# A nanobody against the strands and loops of a DUF4314 domain

A lysine stands out from one strand of this DUF4314 domain-containing protein from Eubacteriales, offering a binder a positive charge, a long hydrocarbon stem and an accessible backbone. We follow a nanobody as substitutions change its fit around this residue. All structures and binding effects here come from calculation rather than experiment.

Target sequence: MAGWKTQAEVAAIRKRYPAGSRIELDYMNEQGMPPGLKGIVKSVDDAGQLHMIWENGRSLALVPGADRFHRLPEPQAEKEAGKEAETEEIER

Starting nanobody: QVQLQESGGGLVQPGGSLRLSCAASGDLSNVIAMGWYRQAPGHQRELVAVKTSGGSTLYTESVKGRFTISRDNARKMVYLQMNSLKPEDTAVYYCNALVLVSSGSDTDTRDYWGQGTQVTVSS

A model of the two together, with the target as the first chain:
């Protein structure tokens, strides 16, 4: 393939990085994109690129195979449902 | 088909606090993240905070340690607690919902926005 991913490879990327996944960047050859940067997957396109919400406000996509990154674990669902604990800590 | 309505904006002195509220309605079954963005005059809309349905949070650097996003799923509410406010925080704040909208490509998403609420931090 002349640089294109197959449909099977794109399907695998979509399964591995569903929308809402939390990502930590390991390497991108781009100014302003340091290792350790956190982001959330917004979508995966038909070319297998991950469109991102980055904490630094950039919108650069991740290209699997060129950029290095890893998925971070999700917090427990019970903590998510326990919103009162977060609210109780705000301003007394 | 998601509707968002913000409240809680206003005028506050530097160092003060505000709590923004966002009431969500409509079909919320496919919402994957909710958050807050802001836009000051002459600037593009920028991320403030986002919280995923899985509980992950992300904050822009300038608000870390000062702002806290939270959700009350039972009341369909999203909040932004803003402490230690600075003049640089002056902006219109928008509630956002990111919604999964496709089963075929299954990774397509759509943004929904509220009308915005003005926060003014005046020295």
């Amino acid at each position: 393939m002349a640089g294109w991913k197959t449909q099977a490879e794109v399907a695998a990327i979509r399964k591995r990085y569903p929308a809402g996944s939390r990502i930590e960047l390991d390497y991108m050859n781009e100014q302003g994109m340091p290792p350790g940067l956190k982001g959330i997957v917004k979508s995966v396109d038909d070319a297998g690129q991950l469109h991102m919400i980055w904490e630094n406000g950039r919108s650069l996509a991740l290209v699997p195979g060129a950029d290095r990154f890893h998925r971070l674990p999700e917090p427990q669902a019970e903590k998510e449902a326990g919103k009162e604990a977060e609210t109780e800590e705000i301003e007394r | 088909q998601v509707q968002l309505q913000e409240s809680g904006g206003g005028l506050v002195q530097p160092g003060g606090s505000l709590r923004l509220s966002c009431a969500a309605s409509g079909d919320l079954s496919n919402v994957i993240a909710m958050g807050w963005y802001r836009q000051a005059p002459g600037h593009q809309r920028e991320l403030v905070a986002v919280k995923t349905s899985g509980g992950s949070t992300l904050y822009t650097e300038s608000v870390k340690g000062r702002f806290t996003i939270s959700r009350d799923n039972a009341r369909k509410m999203v909040y932004l607690q803003m402490n230690s406010l600075k003049p640089e925080d002056t902006a219109v704040y928008y509630c956002n919902a990111l919604v999964l909208v496709s089963s075929g490509s299954d990774t397509d998403t759509r943004d929904y926005w509220g009308q915005g609420t003005q926060v003014t931090v005046s020295s």

Numbering is sequential along each chain and follows no antibody scheme. The lysine is target K42, and the binder's CDR3 meets it with L98, T109 and D111. In CDR2, binder T52 and L58 rest on target I40, while S56 reaches toward target R22 and E74. Each variant is built on the running best, initially the starting nanobody, and compared with it.

## CDR2 and the strand around target I40

The first variant combines S56D in CDR2 with T107L in CDR3, and the predicted effect is strongly negative. Binder S56 hydrogen-bonds to target E74, whereas aspartate puts a like charge beside it. Leucine at 107 loses the threonine's hydrogen bonds to target R14 and the V44 backbone, and the binder shifts. Either change could be costly.

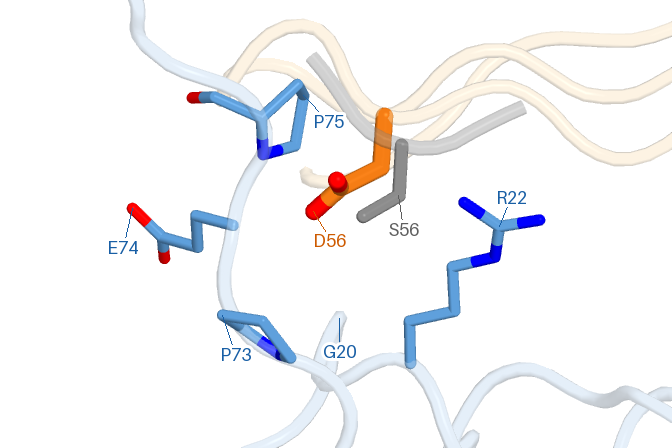
S56D near target R22, E74 and P75, with the old side chain gray, the new one orange and target residues blue. In every panel, a dashed line is a polar contact in that particular model; the description keeps to bonds found in a majority of the models.

T57A with L58F is predicted to be highly deleterious. Binder T57 only grazes target R22, but L58 lies against target K38, G39, I40, I53 and E55. The variant has no reliable modelled placement, so its contacts are unknown.

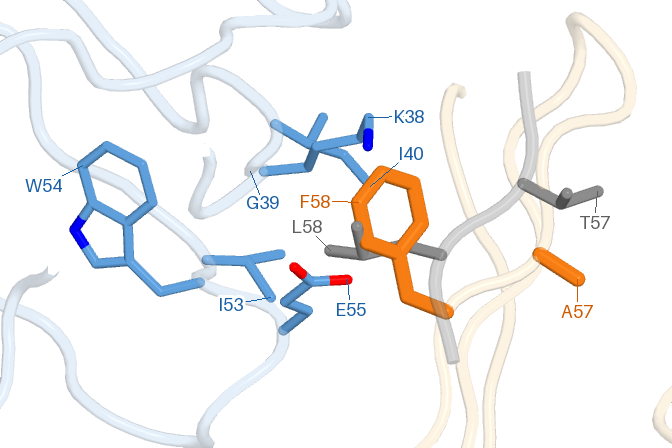
L58F and T57A with target G39, I40, I53 and E55.

Pairing L58F with T57S also has a large negative predicted effect. Serine keeps the threonine's hydroxyl, yet the binding mode is again unresolved. Suspicion falls on the shared phenylalanine, whose rigid ring may not fit where leucine does.

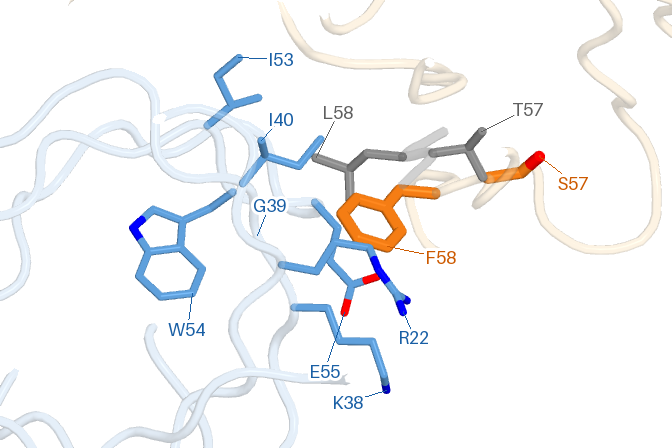
L58F and T57S with target R22, I40, I53 and E55.

G54R, S56E, L58Y and L98S together are predicted to be very deleterious. They put a ring at 58, an acid where S56 meets target E74, a long cation at 54, and a small polar group where L98 touches target K42. Without a dependable model, these possible liabilities cannot be separated.

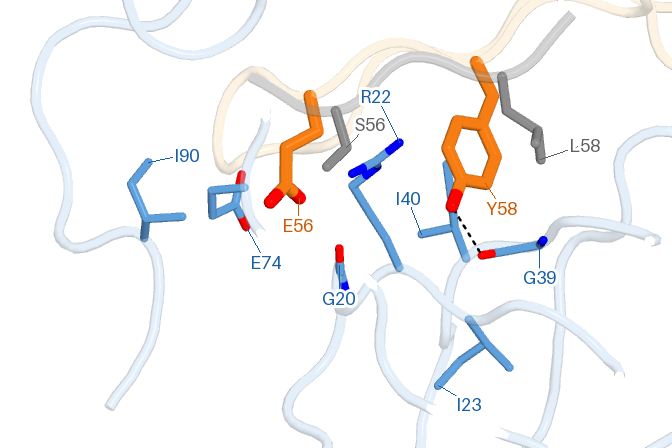
L58Y and S56E with target R22, I40 and E74.

For T52D, S53T, S105R and D111E, the predicted effect is sharply negative. Binder T52 sits against target G20 and I40, plausibly a poor place for a charge, and glutamate lengthens the acid that pairs with target K42. Binder S53 and S105 have little contact to lose. No clear complex emerges.

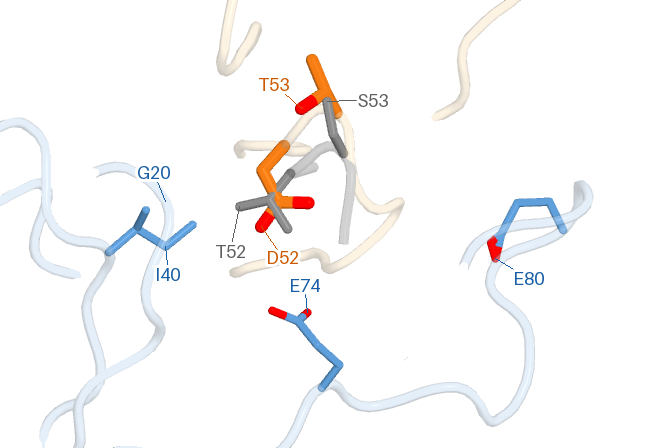
T52D and S53T with target G20, I40 and E74.

## CDR3 and target K42

G55T in CDR2 with L98D in CDR3 is predicted to be strongly deleterious, and the docking is uncertain. An aspartate near target K42 might seem attractive, but it gives up leucine's nonpolar contact with that lysine. Threonine may also constrain the loop at G55, which brushes target E74 and P75.

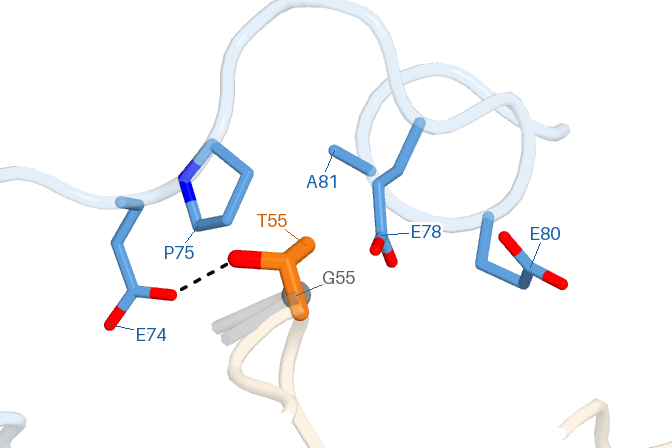
G55T near target E74, P75 and E80.

Two tryptophans in CDR3, D106W and T109W, give a heavily negative predicted effect. Binder D106 has no lasting contact, while T109 hydrogen-bonds to the backbone of target K42. Such a close approach may leave no room for an indole, though no trustworthy placement is available to confirm this.

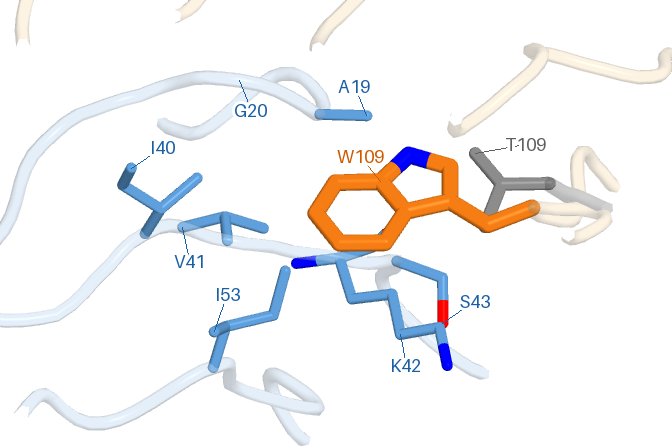
T109W, overlaid on the earlier complex, with target A19, K42 and S43.

The predicted effect of S53L with T109I is likewise very negative. Binder position 53 stays clear of the target. Isoleucine at 109 touches target A19, K42 and S43 in a shifted complex, but the hydrogen bond to the K42 backbone is gone. Nonpolar contact may be a poor exchange for that bond.

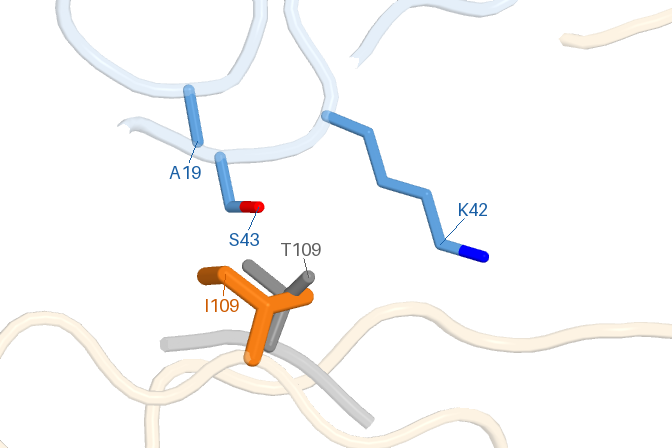
T109I with target A19, K42 and S43.

## Target A19, G20 and the neighboring strands

I32F in CDR1, together with G54L, L98I and D106S, is predicted to be highly deleterious. The phenylalanine spreads from target A19 to G20 and K42, and I98 adds target I53, while L54 finds no stable partner and S106 only skims the surface. As the binder moves, its T109 loses the bond to the target K42 backbone and its E61 nears the like-charged target E55.

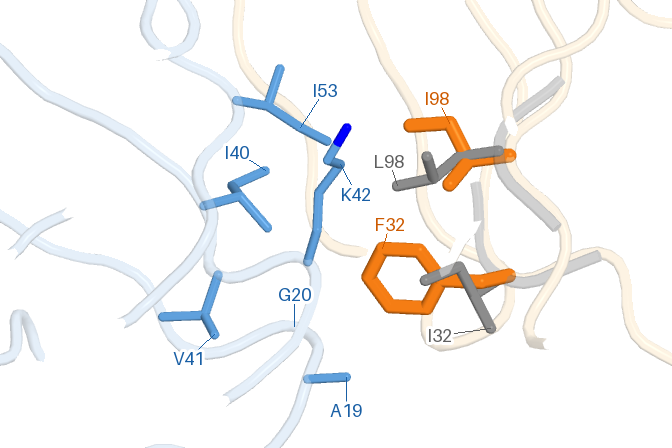
I32F and L98I with target A19, G20, K42 and I53, the old binder overlaid on the new complex.

With G54Q, G55P, L58S and T107S, the predicted effect is strongly negative and the binder's position is unresolved. Serine at 58 removes most of the side chain covering target I40 and I53, proline restricts the CDR2 backbone, and serine at 107 trims a residue touching target R14. Any of these could contribute.

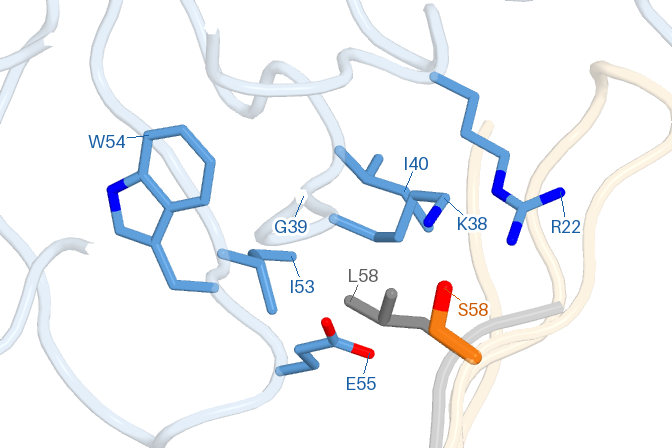
L58S, overlaid on the earlier complex, with target I40, I53 and E55.

The combination of I32V, G54L, L58I and D106S is predicted to be beneficial. Binder V32 keeps target A19, L54 now leans on target E74, and I58 covers target G39, I40 and E55. With the binder repositioned, its S106 and T107 form backbone-to-backbone hydrogen bonds with target A19 and V44, respectively. G54L and D106S also appear in the unfavorable I32F variant, so context evidently matters. All four substitutions enter the running best.

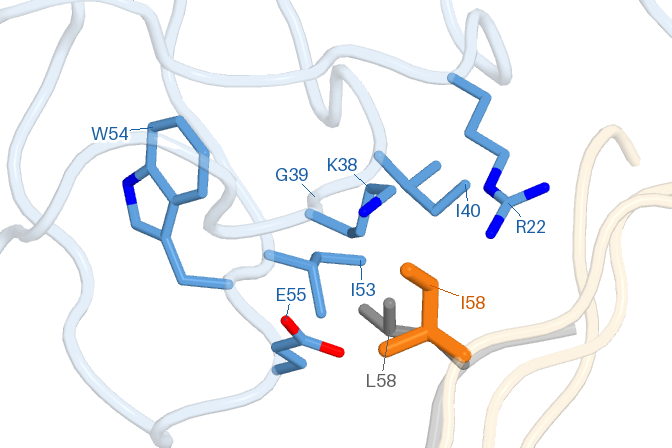
L58I with target G39, I40 and E55.

Adding S56G and L98I has a positive predicted effect, and both are kept. Glycine gives up the hydrogen bond to target E74, and I98 only lightly touches target K42 and I53. The gains lie elsewhere: the binder shifts so that T52 hydrogen-bonds to the target G20 backbone, L54 meets G20 and T109 rests against K42, although T107 loses some contacts. Glycine may let CDR2 settle differently, but neither substitution is tested alone.

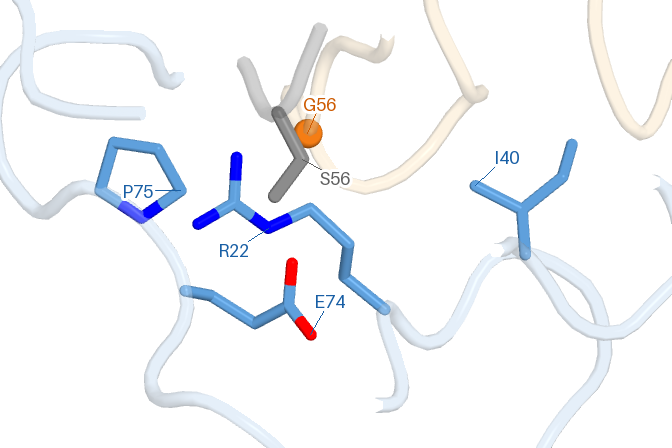
S56G near target R22, E74 and P75.

## The CDR2 turn and target R22

G56S, T57N, I98Q and T107Y are together predicted to be severely deleterious. The set restores a side chain at 56, makes 98 polar, and alters T57 and T107, which hydrogen-bond to target R22 and the V44 backbone, respectively. The modelled complex is too uncertain to show which change matters.

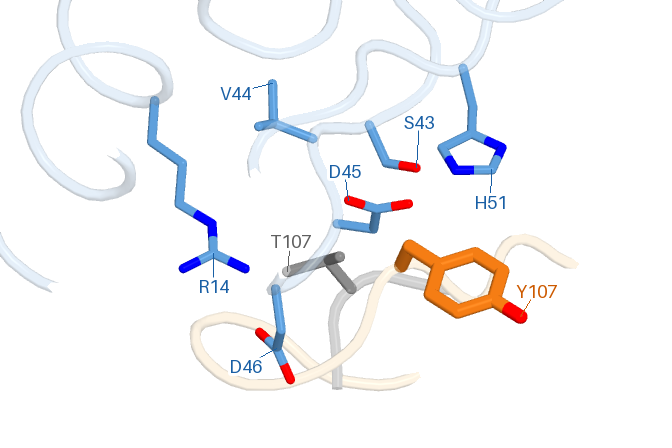
T107Y, overlaid on the earlier complex, with target R14, S43 and V44.

For G56W with T107S, the predicted effect is strongly negative. Tryptophan lies across target R22, L72, E74 and P75, serine bonds to target R14 instead of V44, and binder D111 regains its salt bridge with target K42. However, binder T52 and L54 both lose their hold on target G20. The ring's extra surface may come at the expense of that close fit.

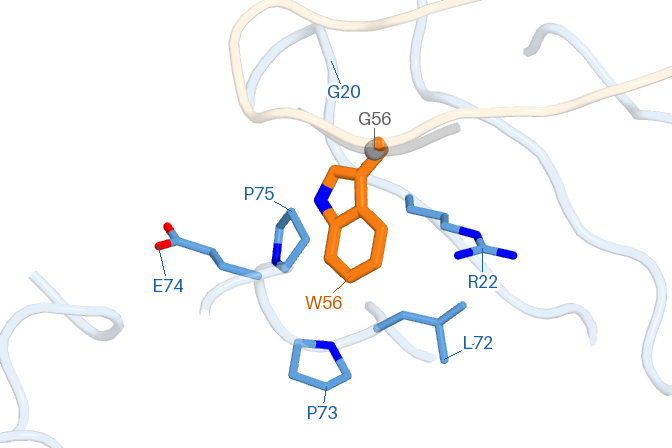
G56W with target R22, L72, E74 and P75.

I58F with T109N is predicted to be very deleterious and yields no credible docking. Asparagine replaces a threonine lying against target K42, while phenylalanine replaces the isoleucine over target I40 and I53. This again suggests that a ring is unwelcome at 58, though it is never tested alone.

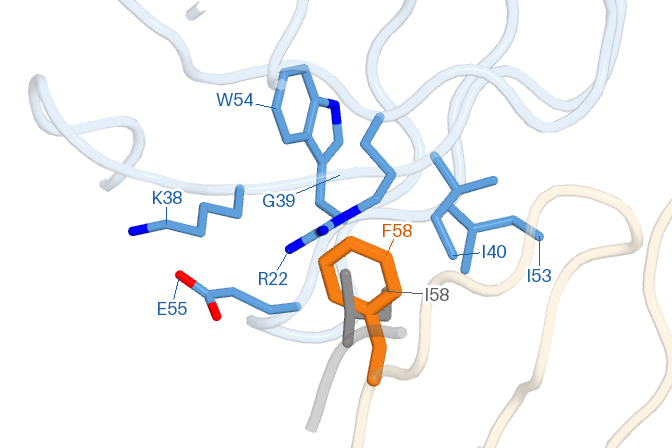
I58F with target G39, I40, I53 and E55.

## Target G20 and I40

Two conservative CDR2 substitutions, V50I and T52S, are predicted to be beneficial and join the running best. Serine preserves the threonine's hydrogen bond to the target G20 backbone and its contact with G20 and I40. Isoleucine extends a faint contact with target I40 to I53. These small differences do not clearly explain the gain.

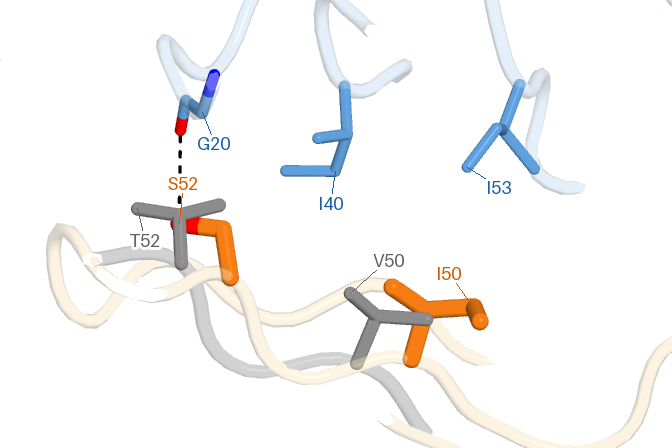
T52S and V50I with target G20, I40 and I53.

V32K, L54T, G55V and I58N have a large negative predicted effect, with no well-defined complex. Lysine brings a positive charge to a position touching target K42, and threonine and asparagine replace the nonpolar side chains over target G20 and I40. Repulsion and lost packing are both plausible, as is strain from valine at 55.

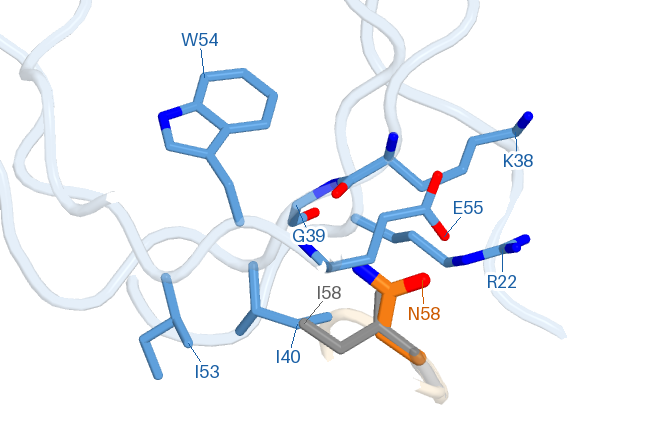
I58N, overlaid on the earlier complex, with target G39, I40 and I53.

Enlarging two hydrophobic residues, through V32L and L54F, is predicted to be strongly deleterious. The binder adopts a different orientation: position 32 leaves target A19 and K42 for I40 and E55, and position 54 leaves target G20 and E74 for E55, N56 and G57. The original arrangement may not accommodate the added bulk.

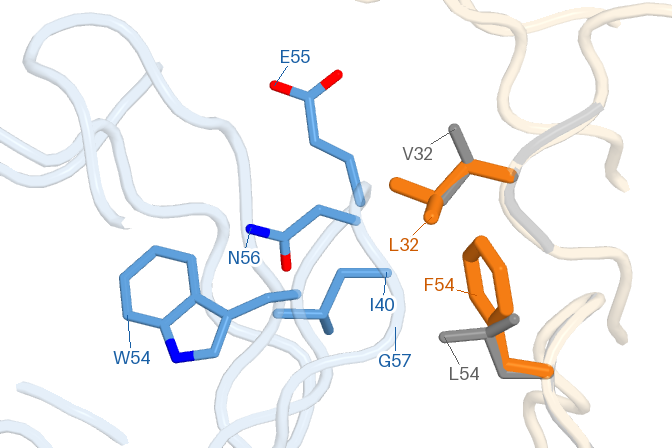
L54F and V32L with target I40, E55 and N56, the old binder overlaid on the new complex.

With L54H and G55V, the predicted effect is very negative. Histidine loses target G20 and scarcely reaches E74, while valine presses against target R22. The binder slides, gaining hydrogen bonds through CDR3 but losing the S52 contact with target I40 and the T57 backbone bond to target R22. The fit of CDR2 seems to outweigh those gains.

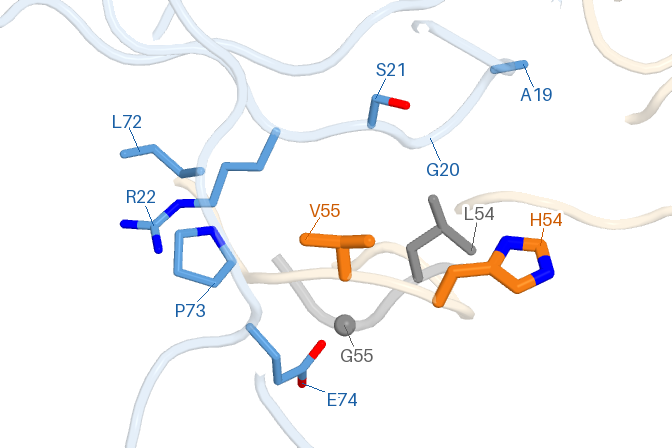
L54H and G55V with target G20, R22 and E74.

## The whole interface

The best design overall carries I32V, V50I, T52S, G54L, S56G, L58I, L98I and D106S. Its predicted binding is far better than that of the starting nanobody, and its interface is modelled with confidence.

Final nanobody: QVQLQESGGGLVQPGGSLRLSCAASGDLSNVVAMGWYRQAPGHQRELVAIKSSLGGTIYTESVKGRFTISRDNARKMVYLQMNSLKPEDTAVYYCNAIVLVSSGSSTDTRDYWGQGTQVTVSS

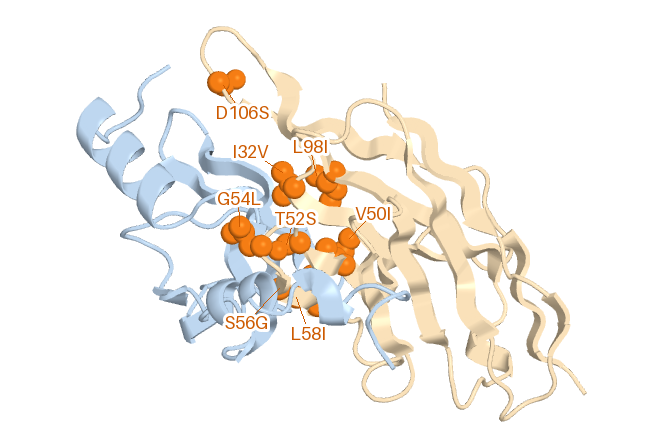
The final complex, with the target pale blue, the binder pale orange and side chains that differ from the start as orange spheres.

The predictions favor a close fit from modest side chains, with the caveat that substitutions are always tested in groups. Over target G39, I40 and I53, they favor a branched aliphatic residue at binder position 58. Target G20 suits a small hydroxyl at 52 to bond with its backbone, and leucine at 54 alongside. Glycines at 55 and 56 are preferred beside the T57 backbone bond to target R22.

Around target K42, the preferred binder residues are V32, I98 and T109, with T107 hydrogen-bonding to target S43 nearby. In the framework, L47 touches target E55 and K64 forms a salt bridge with it. The predictions argue against aromatic or polar residues at 58, acids near target E74, polar replacements at 98, and added bulk at 32, 55, 56, 107 or 109.